A loop tyrosine, with a run of acidic residues and a small hydrophobic patch nearby, marks this site on TsaE, a tRNA threonylcarbamoyladenosine biosynthesis protein from Burkholderiaceae.

Target sequence: MPLLQERTLNLPDEAATARLGAALAEAVRKLPPQTVHLQLSGDLGAGKTTLSRAILRALGHAGKVRSPTYTLCEPYSVTRADGSPLTAYHFDLYRFADPEEWADAGFRDCFAEPAVNLVEWPEKAGRLLGEPDLHLLLQSDNSDADDAAERRIVTLRAYTQTGLTLLCAC

Starting 66-residue minibinder: MTPAEREREMKLLLKKARMQVNLYKHRGRKIIEAGGKDKEAIREFLEDALMGLKEVQEEFEEKFLN

Backbone model:
């Protein structure tokens, strides 16, 4: 599927990252039951886990959020805007190396459900994931300013109508 | 937490546990197929499995036994 739309946003600090996560989560919660596939790319320290945490908290998760580097997938019980149940799956594929694990662990089924699949390090799984609804590339601003360590540039790419709906809500 | 919410949370926790068990079963099989001679791979496998199952057990106790 071709790219439908691309946007670049500047995130000057973590509060801006949290606001982006909240906007995405609000848009996701308003969707009717369907699969939703979000991919987060970027180097270590680029803010992927910070954004993932912001999204999951805004979807309604009140507890701790840690990236599931060992188990690869952490499920969350949240709700849609109308109060109906919504499952979110948070994947961290940093340590993922064996494509046979994908099918054997049952991860493929997570993407067949009317659930939100939030994937960090999607490049580790390649074609196993298929094309996302929305892909976000997070990059640190490596200018010489000391406070630049918190600054991020995020590039959003929508590949489906669902992805475009989410992109336009930001 | 309502009874319906508790049931849904338990089913989700059990799904998480099943995915982890299947993952560790796969990794163990690959170690055996490789001959079981890579001590570093075996140590990493054991550490990952123990940590993952401990986290599931702690979640169960926190949400459903306390």
């Amino acid at each position: 599927m071709p790219l439908l739309q691309e946007r670049t946003l500047n995130l000057p600090d973590e509060a801006a990252t949290a606001r982006l996560g909240a906007a995405l989560a609000e848009a996701v919660r308003k969707l009717p039951p369907q699969t939703v596939h979000l991919q987060l790319s970027g180097d270590l320290g680029a803010g992927k886990t910070t954004l993932s945490r912001a999204i999951l908290r805004a979807l309604g998760h009140a507890g701790k959020v840690r990236s599931p580097t060992y188990t690869l997938c952490e499920p969350y019980s949240v709700t849609r805007a109308d109060g109906s149940p919504l499952t979110a799956y948070h994947f961290d594929l940093y340590r993922f190396a064996d494509p046979e694990e994908w099918a054997d662990a049952g991860f493929r089924d997570c993407f067949a459900e009317p659930a939100v699949n939030l994937v960090e390090w999607p490049e580790k799984a390649g074609r196993l994931l298929g094309e996302p609804d929305l892909h976000l590339l997070l990059q640190s601003d490596n200018s010489d300013a000391d406070d630049a360590a918190e600054r991020r540039i995020v590039t959003l790419r929508a590949y489906t109508q669902t992805g475009l709906t989410l992109l336009c809500a930001c | 937490m309502t009874p319906a919410e508790r049931e849904r949370e338990m089913k989700l926790l059990l799904k998480k546990a099943r995915m982890q068990v299947n993952l560790y079963k796969h990794r163990g099989r690959k170690i055996i197929e490789a001959g079981g001679k890579d001590k570093e791979a075996i140590r990493e496998f054991l550490e990952d499995a123990l940590m993952g199952l401990k986290e599931v057990q702690e979640e169960f106790e926190e949400k459903f036994l306390n």

All structures here, and all calls on whether a change helps, hurts or preserves binding, are computed rather than measured. The binder's first helix runs from the target strand around P75, past F107, to the acidic E100, E101 and D104. Its second helix faces that tyrosine, target Y70, along with R66 and R95. Each variant is made from and compared with the template, meaning the best design so far.

Changing L to M at position 12, L to Y at 23 and H to Y at 26 is predicted to weaken binding greatly. In the template, binder L12 rests on the target's P75 strand, L23 sits against target L72 and A105, and H26 hydrogen bonds to target D98 and D104. The variant cannot be placed reliably, so its contacts offer no explanation.

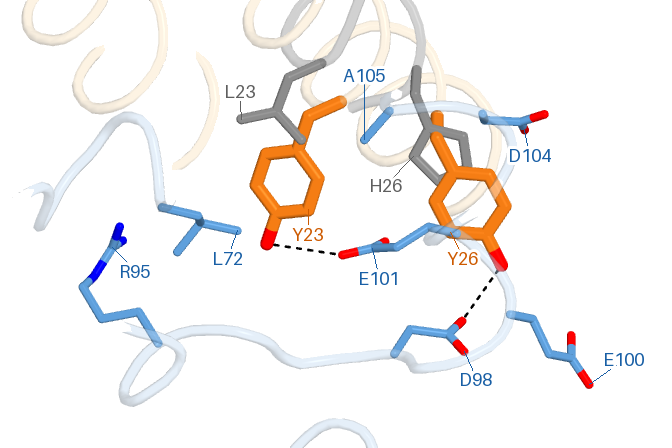
L to Y at 23 and H to Y at 26 near target L72, D98, E101 and D104, with old side chains gray, new ones orange and target residues blue. Only one of the repeated predictions is pictured each time, with dashes for its possible hydrogen bonds; the text goes by what most predictions agree on, which may be fewer bonds.

The consequence of K to I at position 16 is weaker predicted binding. Isoleucine keeps contact with target P75 and reaches C73, but gives up the lysine's salt bridge to target E74. The nonpolar contact apparently does not repay the lost charge pair.

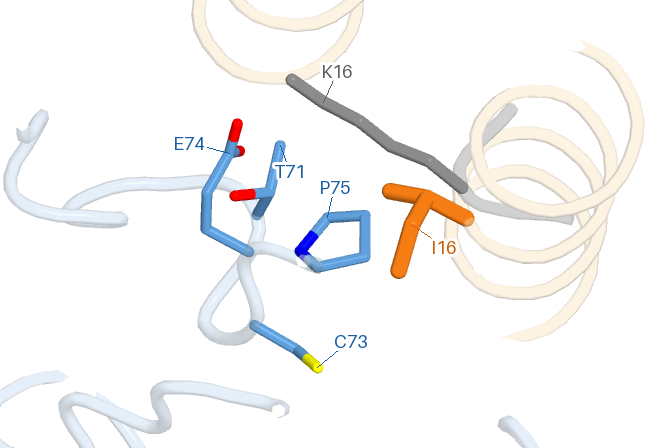
K to I at 16, with target T71, C73, E74 and P75.

With R to V at position 29, the binder is expected to hold the target about as before. The salt bridge to target D104 disappears and valine makes no lasting contact, which suggests that this pair adds little, as is common when water competes for the charges.

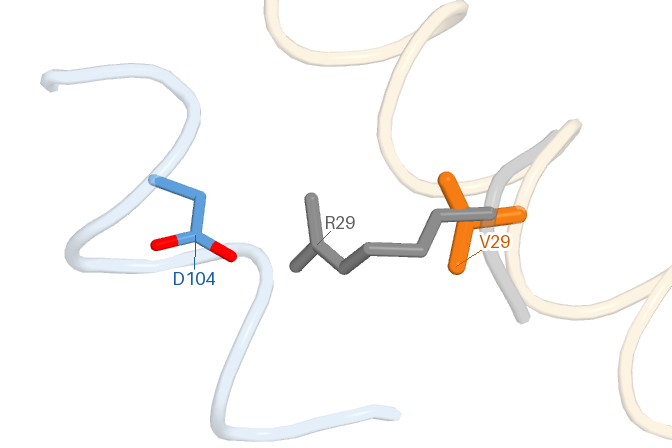
R to V at 29, with target D104.

For L to N at position 23, the computed verdict is a large loss. Leucine fits against target T71, L72, E101 and A105, whereas asparagine offers a hydrogen bond to E101 in place of that packing. Binder R27 also loses its salt bridge to target E101. A polar amide probably pays too much for shedding water here.

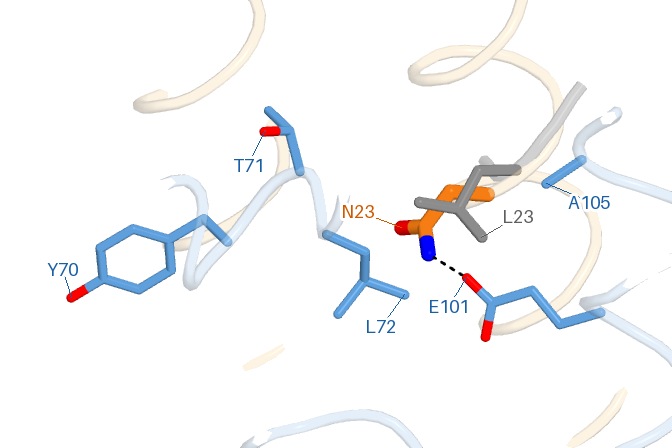
L to N at 23, with target T71, L72, E101 and A105.

Set against the template, E to L at position 44 is about equal in predicted binding. This second-helix glutamate pairs with target R95, while leucine finds no stable partner, so that salt bridge also looks dispensable.

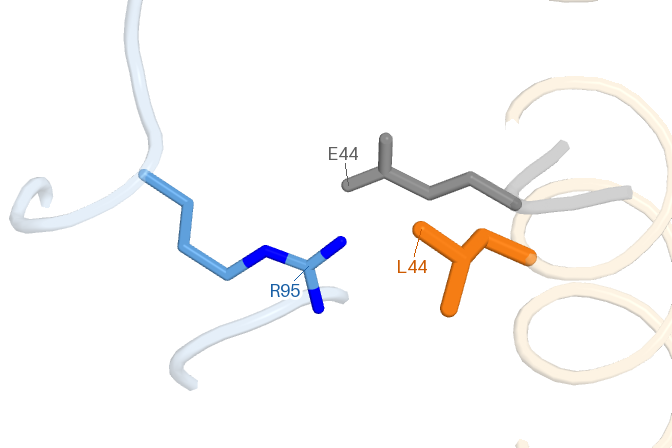
E to L at 44, with target R95.

The complex with M to F at position 19 is modelled as tighter than the template's. Methionine touches target F107 from the middle of the first helix, and phenylalanine extends that contact to C73 and C110. The broad, rigid ring likely fills this hydrophobic patch better. Binder Q20 and N22 also gain hydrogen bonds to the target backbone, and this variant becomes the template.

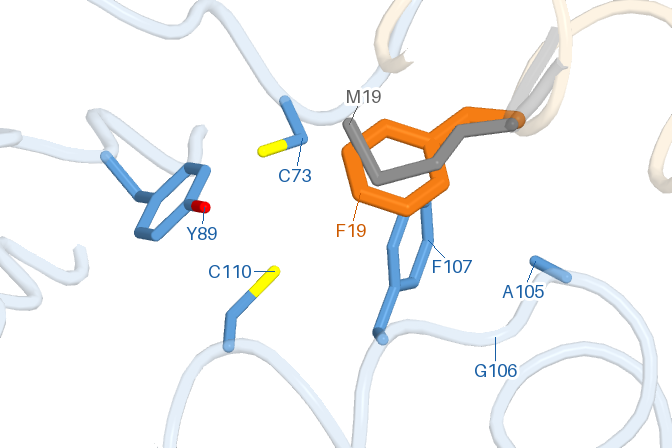
M to F at 19, with target C73, Y89, F107 and C110.

Combining H to R at position 26, G to A at 52 and E to D at 55 has essentially no effect on predicted binding. Arginine replaces the histidine's hydrogen bonds to target D98 and D104 with salt bridges, alanine meets target Y70 and T71, and aspartate pairs with target R66. Binder N22 loses its backbone bond and R29 its salt bridge, so gains and losses may cancel. The template stays.

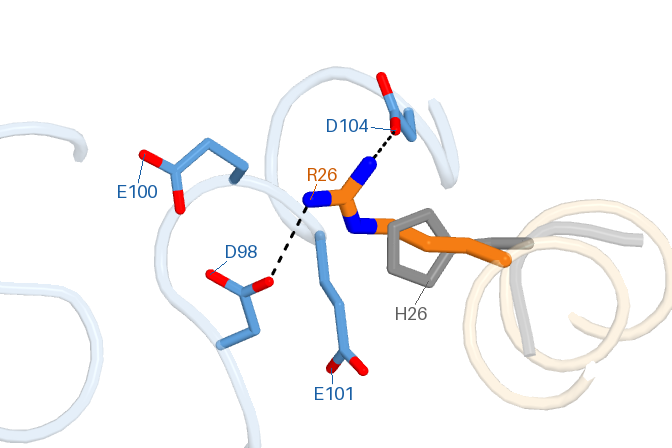
H to R at 26, with target D98, E100, E101 and D104.

The result of N to H at position 22, E to R at 59 and E to T at 62 is weaker computed binding. Binder R59 turns a repulsion with target E74 into a salt bridge, but the old glutamates' bridges to target R66 go, as does the asparagine's bond to the backbone of target A105. Those losses may outweigh the gain, though no change is isolated.

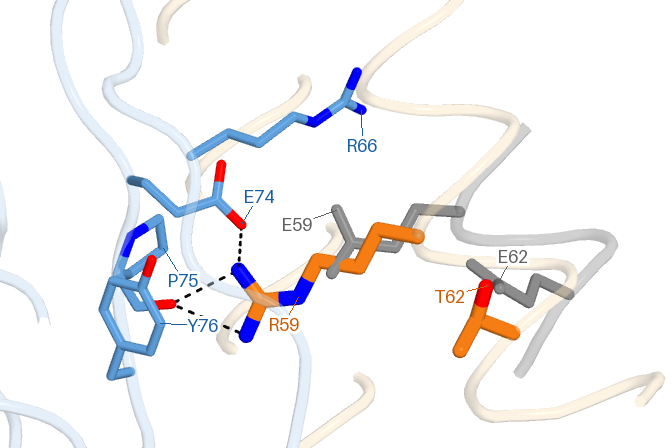
E to R at 59 and E to T at 62, with target R66, E74 and P75.

Once R to H at position 27 is made, the binder is predicted to bind more tightly. A hydrogen bond replaces the salt bridge to target E101, and binder F45 comes against target A97. The shorter side chain may let the surfaces settle together, although the contacts do not establish that. H27 joins F19 in the template.

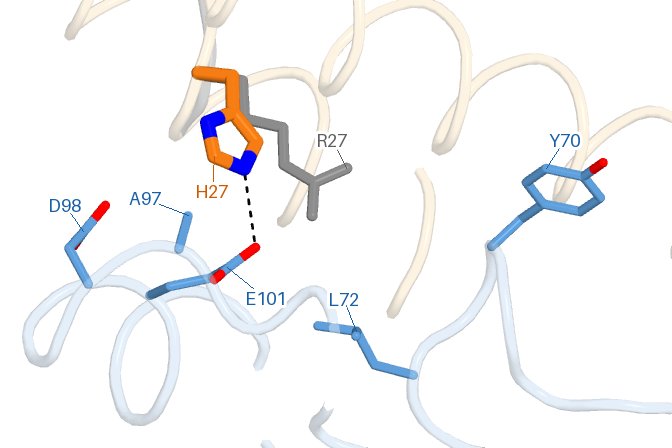
R to H at 27, with target Y70, A97 and E101.

On E to W at position 59, the predicted verdict is a loss. Tryptophan lies against target E74 and P75 and hydrogen bonds to E74, but the salt bridge to target R66 is gone. The variant carrying arginine here makes a similar trade, hinting that R66 is the more useful partner.

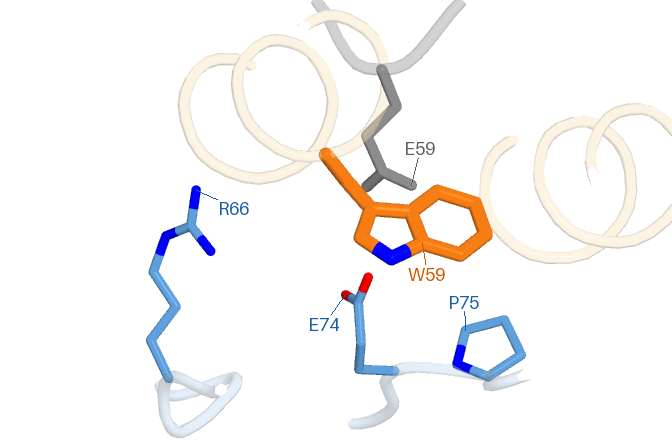
E to W at 59, with target R66, E74 and P75.

Compared with the template, Q to K at position 20, D to L at 48 and E to Q at 58 give far inferior modelled binding. Lysine still touches target T71 but lacks the glutamine's bond to its backbone. Leucine stays on target Y70 but cannot pair with R95 as aspartate does. Binder E58 only grazes the target, making the other changes likelier causes.

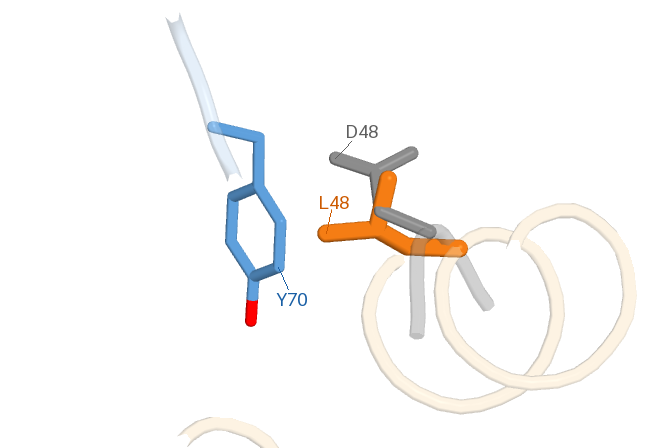
D to L at 48 beside target Y70, with the old binder laid onto the new pose.

The complex carrying E to D at position 9, N to F at 22 and D to S at 48 is predicted to be much looser. Binder D9 hydrogen bonds to target S77, while F22 spreads over target E101, D104 and A105 without the asparagine's backbone bond. Serine largely leaves target Y70 and loses the bridge to R95. Covering acids with a nonpolar ring and removing binder D48 could both be costly.

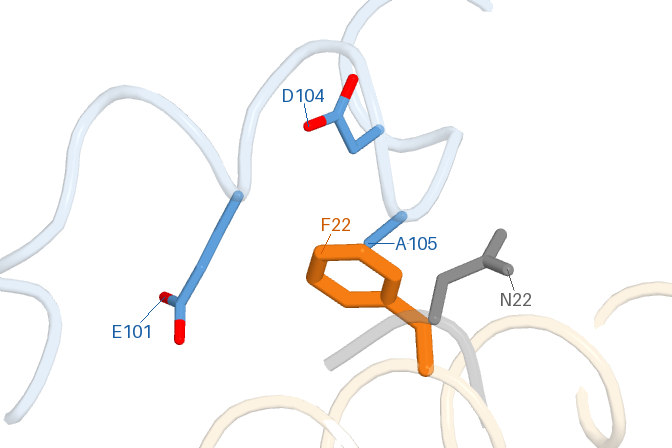
N to F at 22, with target E101, D104 and A105.

Changing K to I at position 15, L to Q at 23 and E to D at 58 sharply weakens predicted binding. The lysine's links to target Y89 and E113 vanish, and the binder shifts, with I15 against target F107, Q23 bonded to the backbone of target R95, and D58 free. Another polar replacement for binder L23 is a plausible cause, but its share cannot be separated.

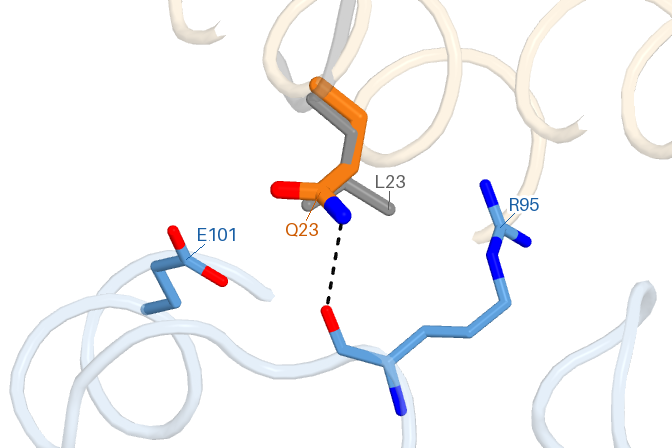
L to Q at 23 near target R95 and E101, with the old binder laid onto the new pose.

The expected consequence of L to M at position 12, L to H at 23 and H to F at 26 is much weaker binding. No trustworthy bound arrangement emerges. On chemistry alone, histidine is a poor mimic of leucine against target L72, and phenylalanine cannot keep the hydrogen bonds to target D98 and D104.

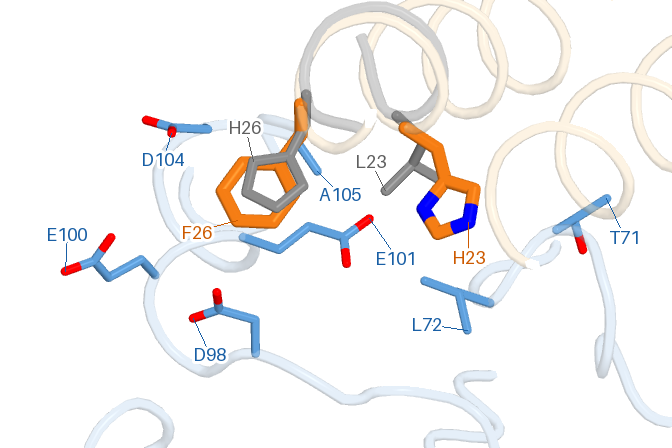
H to F at 26 and L to H at 23, with target L72, D98, E101 and D104.

With E to Y at position 58 in place, the binder is computed to bind much as before. Glutamate only brushes target R66 and tyrosine makes no persistent contact, so there seems little to gain or lose. The template keeps its glutamate.

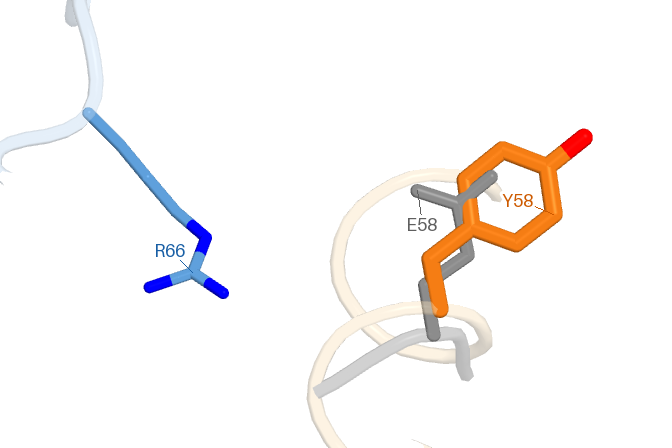
E to Y at 58, with target R66.

For L to M at position 14, Q to T at 20 and H to R at 27, the modelled verdict is a gain. Position 14 stays off the target, and threonine keeps contact with target T71 without the glutamine's backbone bond. Arginine regains its salt bridge to target E101 and bonds to the backbone of R95, while binder Y24 bonds to the backbone of target Y70. Since histidine beats arginine when that swap is tested alone, the benefit may come from the accompanying changes or from the combination. All three are carried forward.

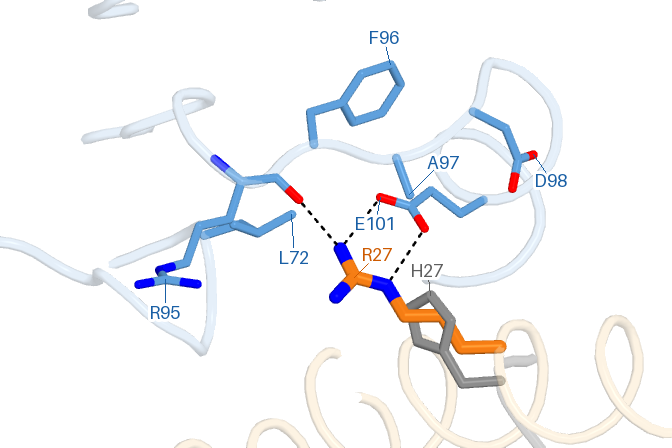
H to R at 27, with target L72, R95, A97 and E101.

That last variant is the best overall, with far better predicted binding than the start. It differs by M14, F19 and T20, position 27 having returned to arginine.

Final sequence: MTPAEREREMKLLMKKARFTVNLYKHRGRKIIEAGGKDKEAIREFLEDALMGLKEVQEEFEEKFLN

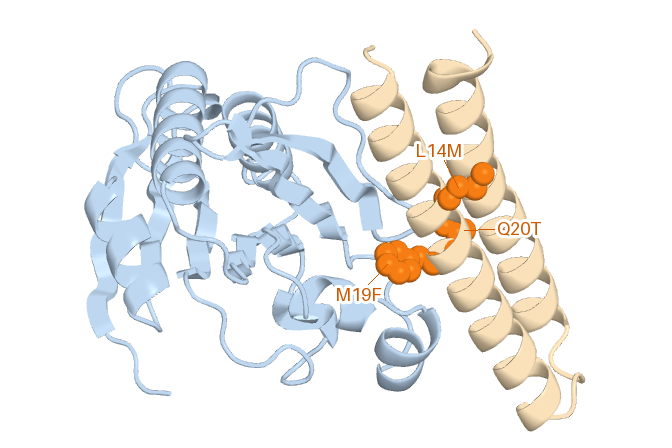
The whole final complex, target pale blue and binder pale orange, with side chains that differ from the start as orange spheres.

Against this target, the predictions favor a first helix with a hydrophobic center and polar flanks. The clearest evidence is for an aromatic ring at binder position 19 against target C73, F107 and C110, leucine at 23 against target L72 and A105, and lysine at 16 opposite target E74. Positions 26 and 27 suit histidine or arginine, which donate hydrogen bonds to the target's acidic stretch. On the second helix, glutamate at 59 is preferred, possibly for its access to target R66, although E62 holds that bridge in the final model. Binder L12, K15, N22 and D48 look worth keeping, and T20 is accommodated, but only combined changes test them.

The predictions disfavor polar or aromatic replacements at 23, nonpolar or phenolic rings at 26 (tested only in combination), and trading the charges at 16 or 59 for extra packing. Binder positions 29, 44 and 58 tolerate the changes tried, so a salt bridge seen in a model is not necessarily one the design depends on.